# A nanobody against a DUF4325 domain-containing protein

The target, from Pseudomonadota, has the sequence: MHIFIKDLVGANALTMTDGQKVFDAIHPNLKRDEAVILDFEGVNIFATPFFNAAVGRLLSDLSSDVLRDRLIFRNLSPLGSSVLRRVIENAKEYYGSTAAGRKIVDDAIADPHSHR

The starting nanobody is: QVQLQESGGGLVQAGGSLRLSCAASGSSLDLYQVGWYRQAPGKEREFVAGINVIGSIKYADSVKGRFTISRDNAKNTVYLQMNSLKPEDTAVYYCAVTRRFGIFFRPPGLDEYDYWGQGTQVTVSS

Computed backbone of the complex, before any changes:
């Protein structure tokens, strides 16, 4: 599955509602262990609510193997990557209270010098 | 089109240090996942270290604690600081880039990289 984000939400990926559209489009495929490519060509502006809804919620539900191997990002700008990194880092704090959530967050934000 | 130029290789005694640089022209490296690879004579090219677009880093087990990857976007350059070098680290070191990344750094297949540098020789004498 190859999703062009601009076609789904336009050039400005800002809102939780737009993030939810992305989540709903990709979550069933990821649950079936099917590959998804999120392509950000033509998307210029990003905000935290978009990525929290689209990607952050996947961290609570999917295994680290699925997230590593099946969810691929393309053409994400430096602005978009900065916002996404913040979302992933915040998710580490939020989901660290459960063993399953901790494993997903640790794998997502792994420090190469950490134990393991 | 991106051109990658490695530098900083050379001859060093065991226990010494080198810093490799991967400088890019033609595009910004902050758009790319970057991997360092090495190839010793008679061996396959192997993953050493990588950093993706969102800052996820991975090291090969053989270099953990000794090597550090970093990115300097102002200089459009990725570095590999190599400390406590061993004769086993002797190889040609290559940097490579791809526009694809996942949430975690995953070394892609070698054919998934868009551009490769020419390589720089590192020789560690005992």
């Amino acid at each position: 599955m190859h999703i062009f984000i601009k076609d789904l939400v336009g050039a400005n990926a800002l809102t939780m509602t737009d993030g939810q559209k992305v989540f709903d489009a990709i979550h069933p495929n990821l649950k079936r262990d099917e590959a998804v490519i999120l392509d950000f060509e033509g998307v210029n502006i990003f905000a935290t609510p978009f990525f929290n809804a689209a990607v952050g919620r996947l961290l609570s539900d999917l295994s680290s193997d699925v997230l590593r191997d099946r969810l691929i990002f393309r053409n994400l700008s430096p602005l978009g990557s900065s916002v996404l990194r913040r979302v992933i880092e915040n998710a580490k704090e939020y989901y660290g209270s459960t063993a399953a959530g901790r494993k997903i967050v640790d794998d997502a934000i792994a420090d190469p010098h950490s134990h393991r | 089109q991106v051109q990658l130029q490695e530098s900083g290789g050379g001859l060093v005694q065991a226990g010494g240090s080198l810093r490799l640089s991967c400088a890019a022209s033609g595009s910004s490296l902050d758009l790319y996942q970057v991997g360092w690879y090495r190839q010793a004579p008679g061996k396959e090219r192997e993953f050493v270290a990588g950093i993706n677009v969102i800052g996820s880093i991975k090291y090969a087990d053989s270099v953990k604690g000794r090597f550090t990857i970093s990115r300097d976007n102002a200089k459009n350059t990725v570095y590999l600081q190599m400390n406590s070098l061993k004769p086993e680290d002797t190889a040609v070191y290559y940097c490579a880039v791809t526009r694809r990344f996942g949430i975690f750094f995953r070394p892609p297949g070698l054919d998934e990289y868009d551009y490769w540098g020419q390589g720089t020789q590192v020789t560690v004498s005992s």

The site spans the target's Ile72–Arg74 strand, the loop at Asn75–Ser77, and helical surfaces around Arg68 and from Pro78 to Ile88. The nanobody's CDR3 lies along the strand, CDR1 meets Pro78, and CDR2 rests near Leu84. Numbering is sequential along each chain, without an antibody scheme.

All structures and binding effects here are computed, and none is measured. Each design mutates the incumbent, the best so far, and is compared with it.

## CDR1 and CDR2 beside the Pro78 helix

What follows from mutating glycine 55 to leucine in CDR2?

Result: The mutation is predicted to be neutral, so the incumbent stays. Gly55 has no steady contact, whereas leucine leans on the target's Arg85. Elsewhere, the binder's Arg99 stops packing against Asn75, so an added contact need not bring a net benefit.

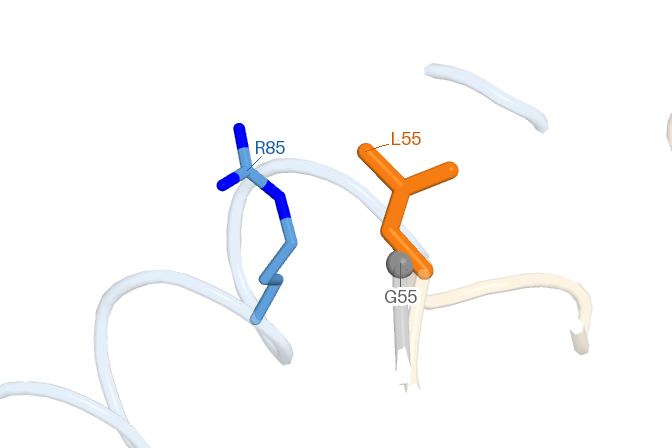
Glycine 55 to leucine beside the target's Arg85, with the old side chain gray, the new one orange and target residues blue. Throughout, dashed lines are the polar contacts of just the one model drawn; a bond that most other predictions lack is treated as absent in the text.

How does leucine 31 to tyrosine, in CDR1, fare?

Result: It comes out ahead in the prediction and becomes the incumbent. Leucine touches only the target's Pro78, while tyrosine covers Leu76, Ser77 and Pro78. A broad ring plausibly suits this turn from loop into helix. The binder's Arg99 also gains a backbone hydrogen bond with Asn75.

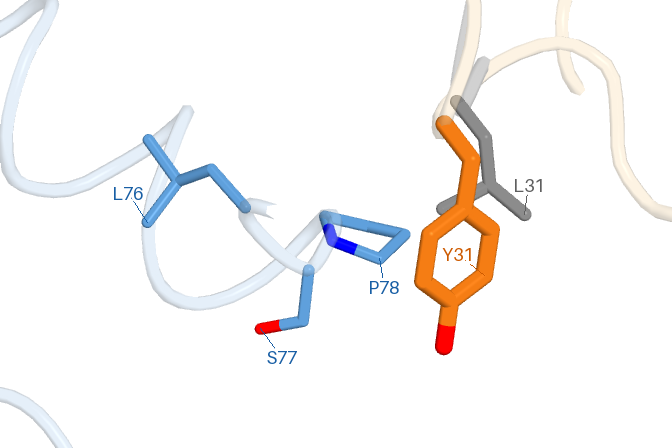
Leucine 31 to tyrosine with the target's Leu76, Ser77 and Pro78.

## CDR3 along the strand, and the flanking helices

What does arginine 106 to lysine do in CDR3?

Result: The prediction is level, and arginine stays. Lysine keeps the salt bridge to the target's Asp69 but gives up packing on Arg68, apparently at little cost.

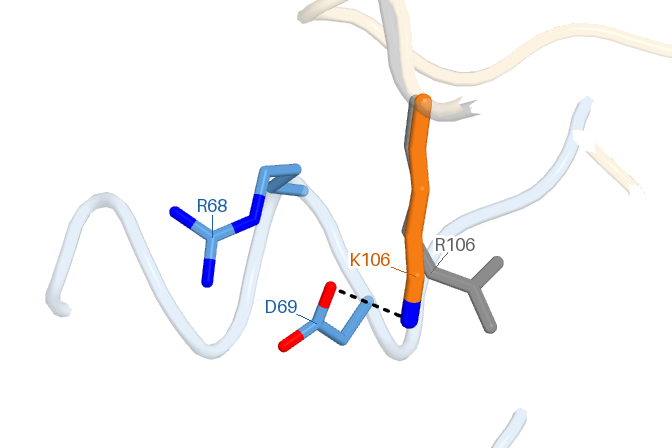
Arginine 106 to lysine with the target's Arg68 and Asp69.

What about glycine 102 to serine, also in CDR3?

Result: This is a predicted gain, and Ser102 is carried forward. Glycine only grazes the target's Leu71 and Phe73. Serine rests against Arg68 and hydrogen-bonds to the backbone of Arg68 and Leu71. Its small hydroxyl group probably satisfies backbone groups where helix gives way to strand, outweighing a hydrogen bond lost between the binder's Val53 backbone and Arg85.

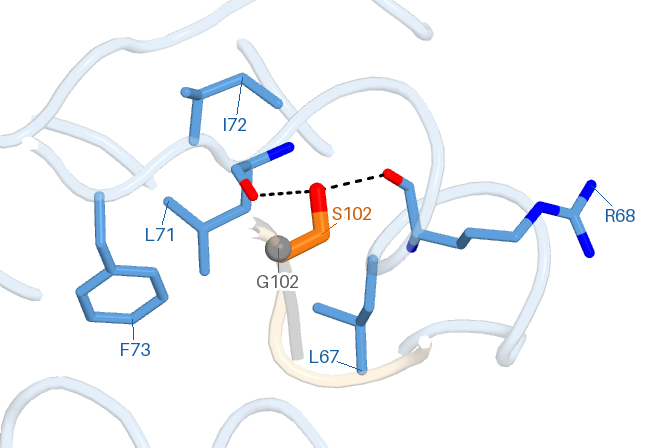
Glycine 102 to serine with the target's Arg68, Leu71 and Phe73.

How does CDR2 respond to valine 53 to tyrosine?

Result: The design falls far behind in the prediction and is dropped. Valine sits against the target's Ser81, but with tyrosine the complex cannot be modelled reliably. The ring may be too large for the space beside the helix.

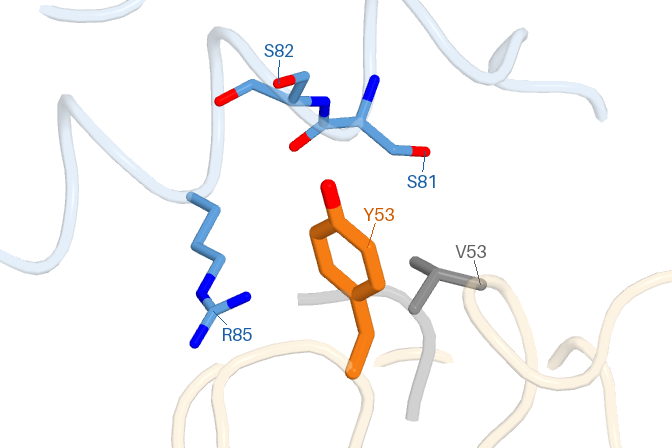
Valine 53 to tyrosine with the target's Ser81, Ser82 and Arg85.

What happens with phenylalanine 101 to proline in CDR3?

Result: It is predicted to be strongly deleterious, and the incumbent stands. Phe101 pairs its backbone with the target's Phe73 and lays its ring against Phe73, Leu76 and Leu84. The mutant has no dependable modelled placement. Proline lacks both the ring's reach and a backbone NH, so it likely undermines packing and strand pairing together.

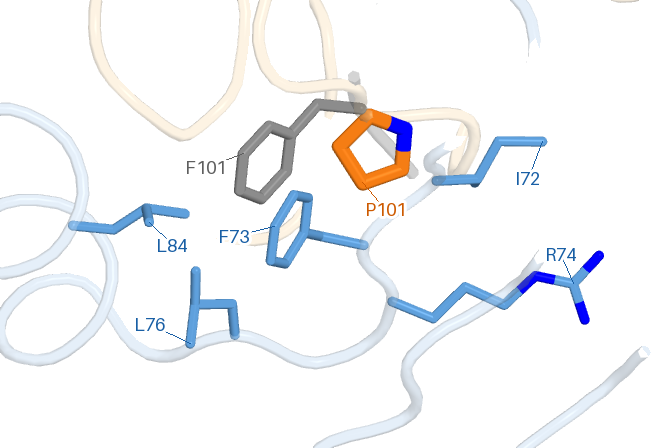
Phenylalanine 101 to proline with the target's Phe73, Leu76 and Leu84.

How do valine 53 to alanine and arginine 100 to methionine fare together?

Result: The pair is predicted to be neutral and is not kept. Ala53 nearly loses touch with the target's Ser81. Met100 packs on Ile72 and Arg74 as arginine does, without putting a positive charge beside Arg74. A small cost and a small benefit may cancel, but neither mutation is isolated.

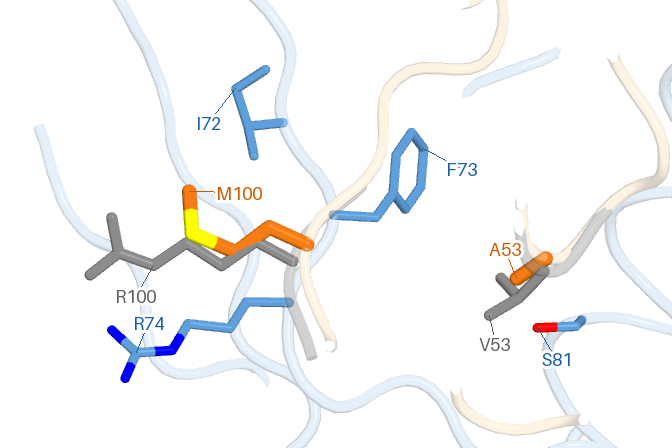
Arginine 100 to methionine and valine 53 to alanine with the target's Ile72, Arg74 and Ser81.

What comes of serine 102 to isoleucine?

Result: A large predicted loss leaves serine in place. Isoleucine packs against the target's Arg68 and Ile72, but its side chain cannot hydrogen-bond to the backbone of Arg68 and Leu71. Branched hydrophobic bulk seems a poor substitute for a small donor here.

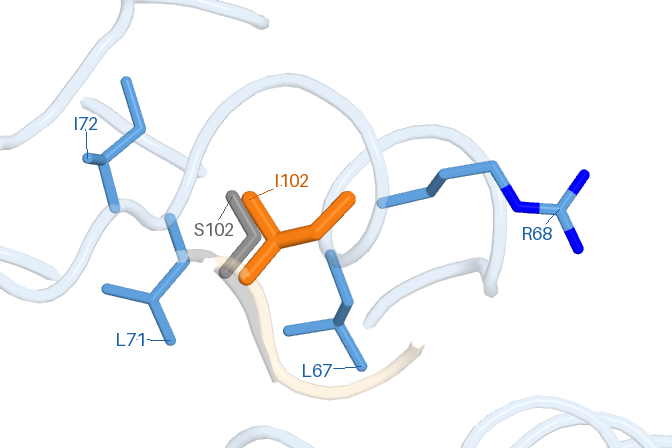
Serine 102 to isoleucine with the target's Arg68, Leu71 and Ile72.

Where does arginine 106 to tyrosine leave the design?

Result: It ties with the incumbent in the prediction and is not adopted. Both side chains lie against the target's Arg68. Since lysine is also tolerated, this position appears undemanding.

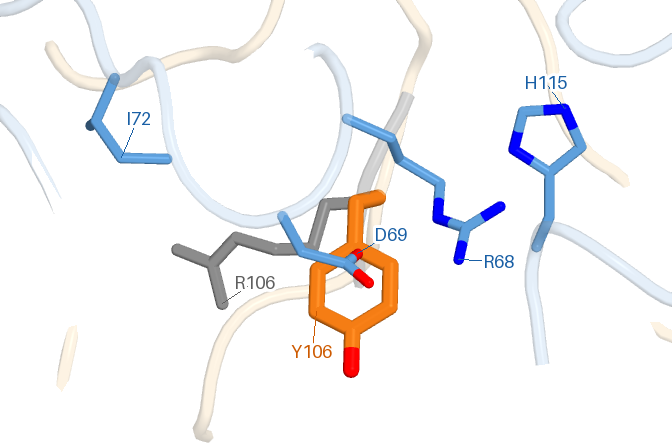
Arginine 106 to tyrosine with the target's Arg68, Asp69 and Ile72.

What if arginine 100 to histidine accompanies serine 102 to aspartate?

Result: The combination comes out far behind in the prediction and is discarded. No trustworthy arrangement emerges to compare with Arg100's packing on the target strand or Ser102's hydrogen bonds. Aspartate would offer a negative charge where backbone carbonyls probably need a donor, though histidine could share the blame.

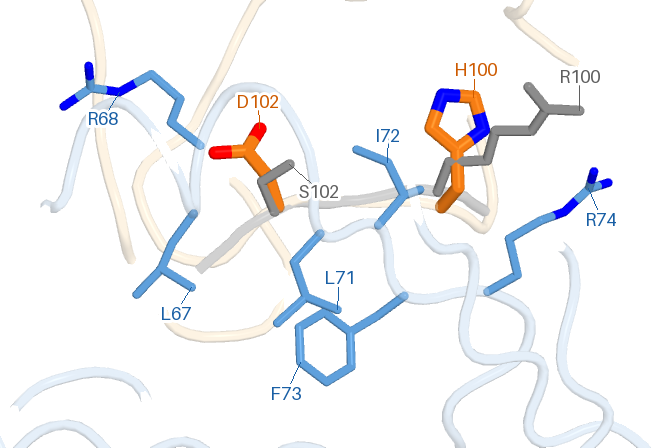
Serine 102 to aspartate and arginine 100 to histidine with the target's Arg68, Leu71, Ile72 and Arg74.

What is the effect of arginine 100 to glutamate?

Result: The mutation is predicted to be beneficial, and Glu100 joins the incumbent. Glutamate preserves the packing on the target's Ile72 and Arg74 and replaces a like-charge pairing with a salt bridge to Arg74. Given the neutral design containing methionine, attraction may matter beyond simply removing repulsion.

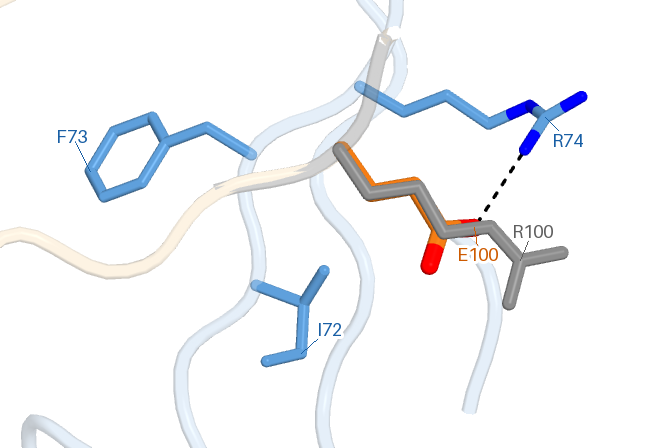
Arginine 100 to glutamate with the target's Ile72, Phe73 and Arg74.

## The target's Asn75–Ser77 loop

How does tyrosine 31 to arginine compare?

Result: It comes out behind in the prediction, so tyrosine remains. Arginine hydrogen-bonds to the backbone of the target's Asn75 and still touches Ser77, but leaves Leu76 and Pro78. The new bond apparently cannot repay the lost ring packing.

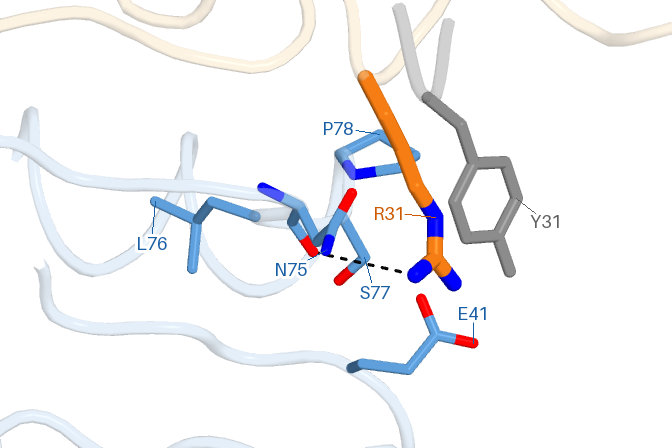
Tyrosine 31 to arginine with the target's Asn75, Leu76, Ser77 and Pro78.

What follows from tyrosine 31 to methionine with arginine 99 to asparagine?

Result: The pair brings a predicted loss and is set aside. Met31 reaches the target's Asn75, Ser77 and Pro78 but misses Leu76. Asn99, in CDR3, keeps the backbone pairing with Asn75 and adds a hydrogen bond to it. Losing the ring is a plausible cause, but the mutations cannot be separated.

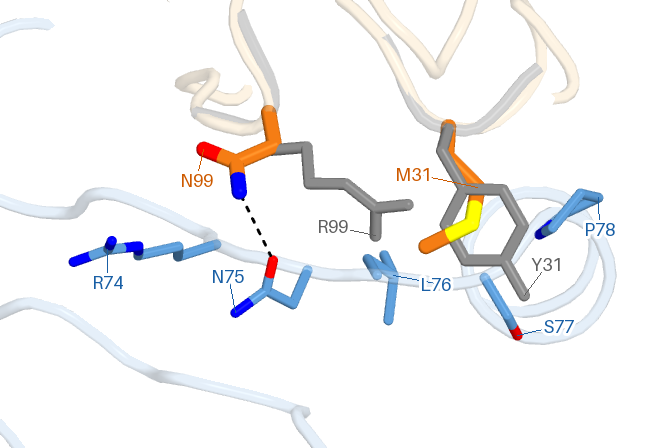
Tyrosine 31 to methionine and arginine 99 to asparagine with the target's Asn75 to Pro78, the old binder overlaid on the new pose.

And how does tyrosine 31 to serine fare?

Result: The predicted loss is large, and the incumbent holds. Serine scarcely reaches the target's Leu76, Ser77 and Pro78, and the binder's Val53 comes away from Ser81. A hydroxyl without the ring seems to leave this surface uncovered.

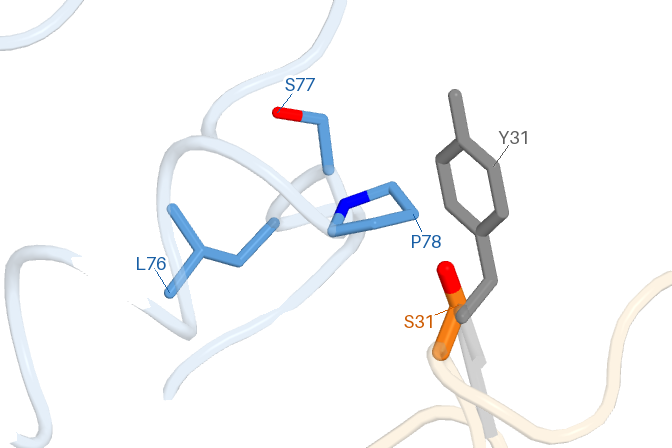
Tyrosine 31 to serine with the target's Leu76, Ser77 and Pro78.

What do arginine 99 to leucine and arginine 106 to tyrosine do together?

Result: They are predicted to be deleterious and are not retained. Leu99 keeps the backbone bond to the target's Asn75 and adds packing on Arg74, while Tyr106 stays against Arg68. Tyr106 alone is neutral on an earlier incumbent, which points toward Leu99, although the contacts do not explain the loss.

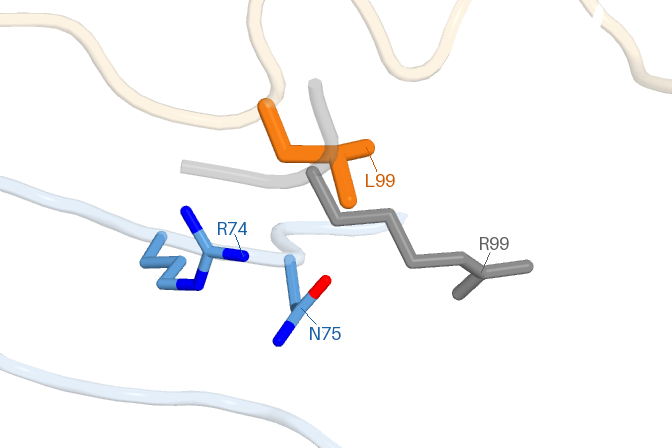
Arginine 99 to leucine with the target's Arg74 and Asn75.

## CDR2 and the far side of CDR3

What happens when isoleucine 54 to asparagine is paired with arginine 106 to lysine?

Result: The design lands far behind in the prediction and is dropped. Ile54, in CDR2, packs on the target's Ser81, Leu84 and Arg85, whereas asparagine loses Leu84. Lys106 trades Arg68 for a salt bridge with Asp69, and the binder's Ser102 loses its bond to Leu71. Because Lys106 alone is neutral in an earlier design, a polar residue beside hydrophobic Leu84 is the likelier cause.

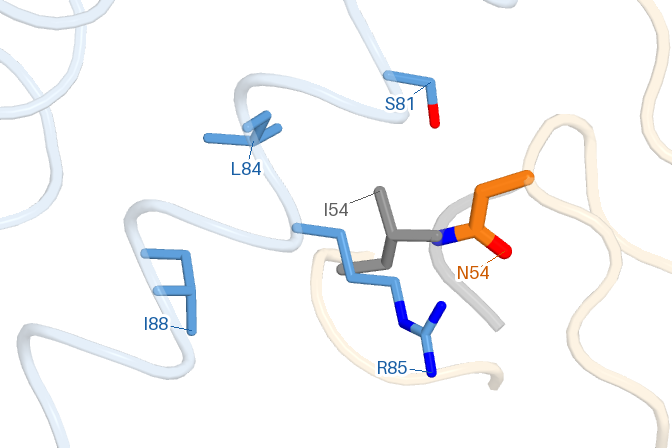
Isoleucine 54 to asparagine with the target's Ser81, Leu84 and Arg85.

How do lysine 58 to aspartate in CDR2 and proline 107 to valine in CDR3 fare?

Result: The pair comes out ahead in the prediction and becomes the incumbent. Neither position touches the target steadily, before or after, but the binder's Phe104 gains packing on the target's Leu59 and Lys92. Removing proline might let CDR3 settle differently, or the charge reversal might help. The contacts do not show which mutation is responsible.

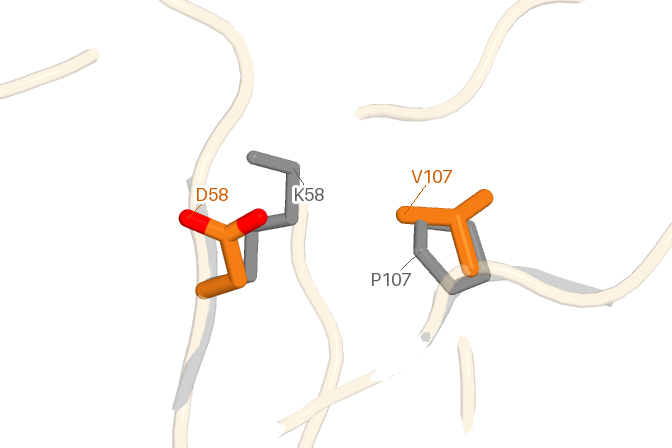
Lysine 58 to aspartate and proline 107 to valine, with no target residue near enough to draw.

## What the target wants

The best design carries Tyr31, Asp58, Glu100, Ser102 and Val107. It comes out far ahead of the start in the prediction, with a confidently modelled interface.

Its sequence is: QVQLQESGGGLVQAGGSLRLSCAASGSSLDYYQVGWYRQAPGKEREFVAGINVIGSIDYADSVKGRFTISRDNAKNTVYLQMNSLKPEDTAVYYCAVTREFSIFFRVPGLDEYDYWGQGTQVTVSS

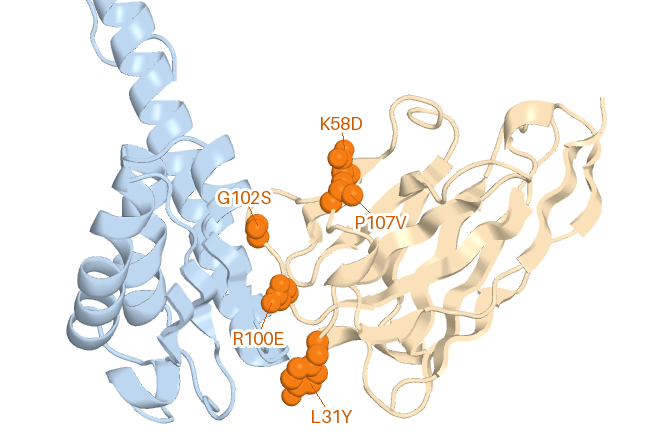
The final complex, with the target pale blue, the binder pale orange and side chains that differ from the start as orange spheres.

The predictions favor a CDR3 that pairs with the target strand through the backbones of Arg99 and Phe101. Along it, they favor glutamate at binder position 100 facing Arg74, phenylalanine at 101 against Phe73, Leu76 and Leu84, and a small hydrogen-bond donor at 102. The binder's Ile103 and Phe104, never varied, add hydrophobic packing around the target's Leu67.

In the other loops, the predictions favor an aromatic ring at binder position 31 over Leu76–Pro78, a compact residue at 53 and probably a hydrophobic one at 54. Positions 55 and 106 look tolerant, while Asp58 and Val107 are supported only as a pair.

They disfavor proline at 101, isoleucine at 102, tyrosine at 53 and loss of the ring at 31. Less certainly, they also argue against aspartate at 102, asparagine at 54 and leucine at 99.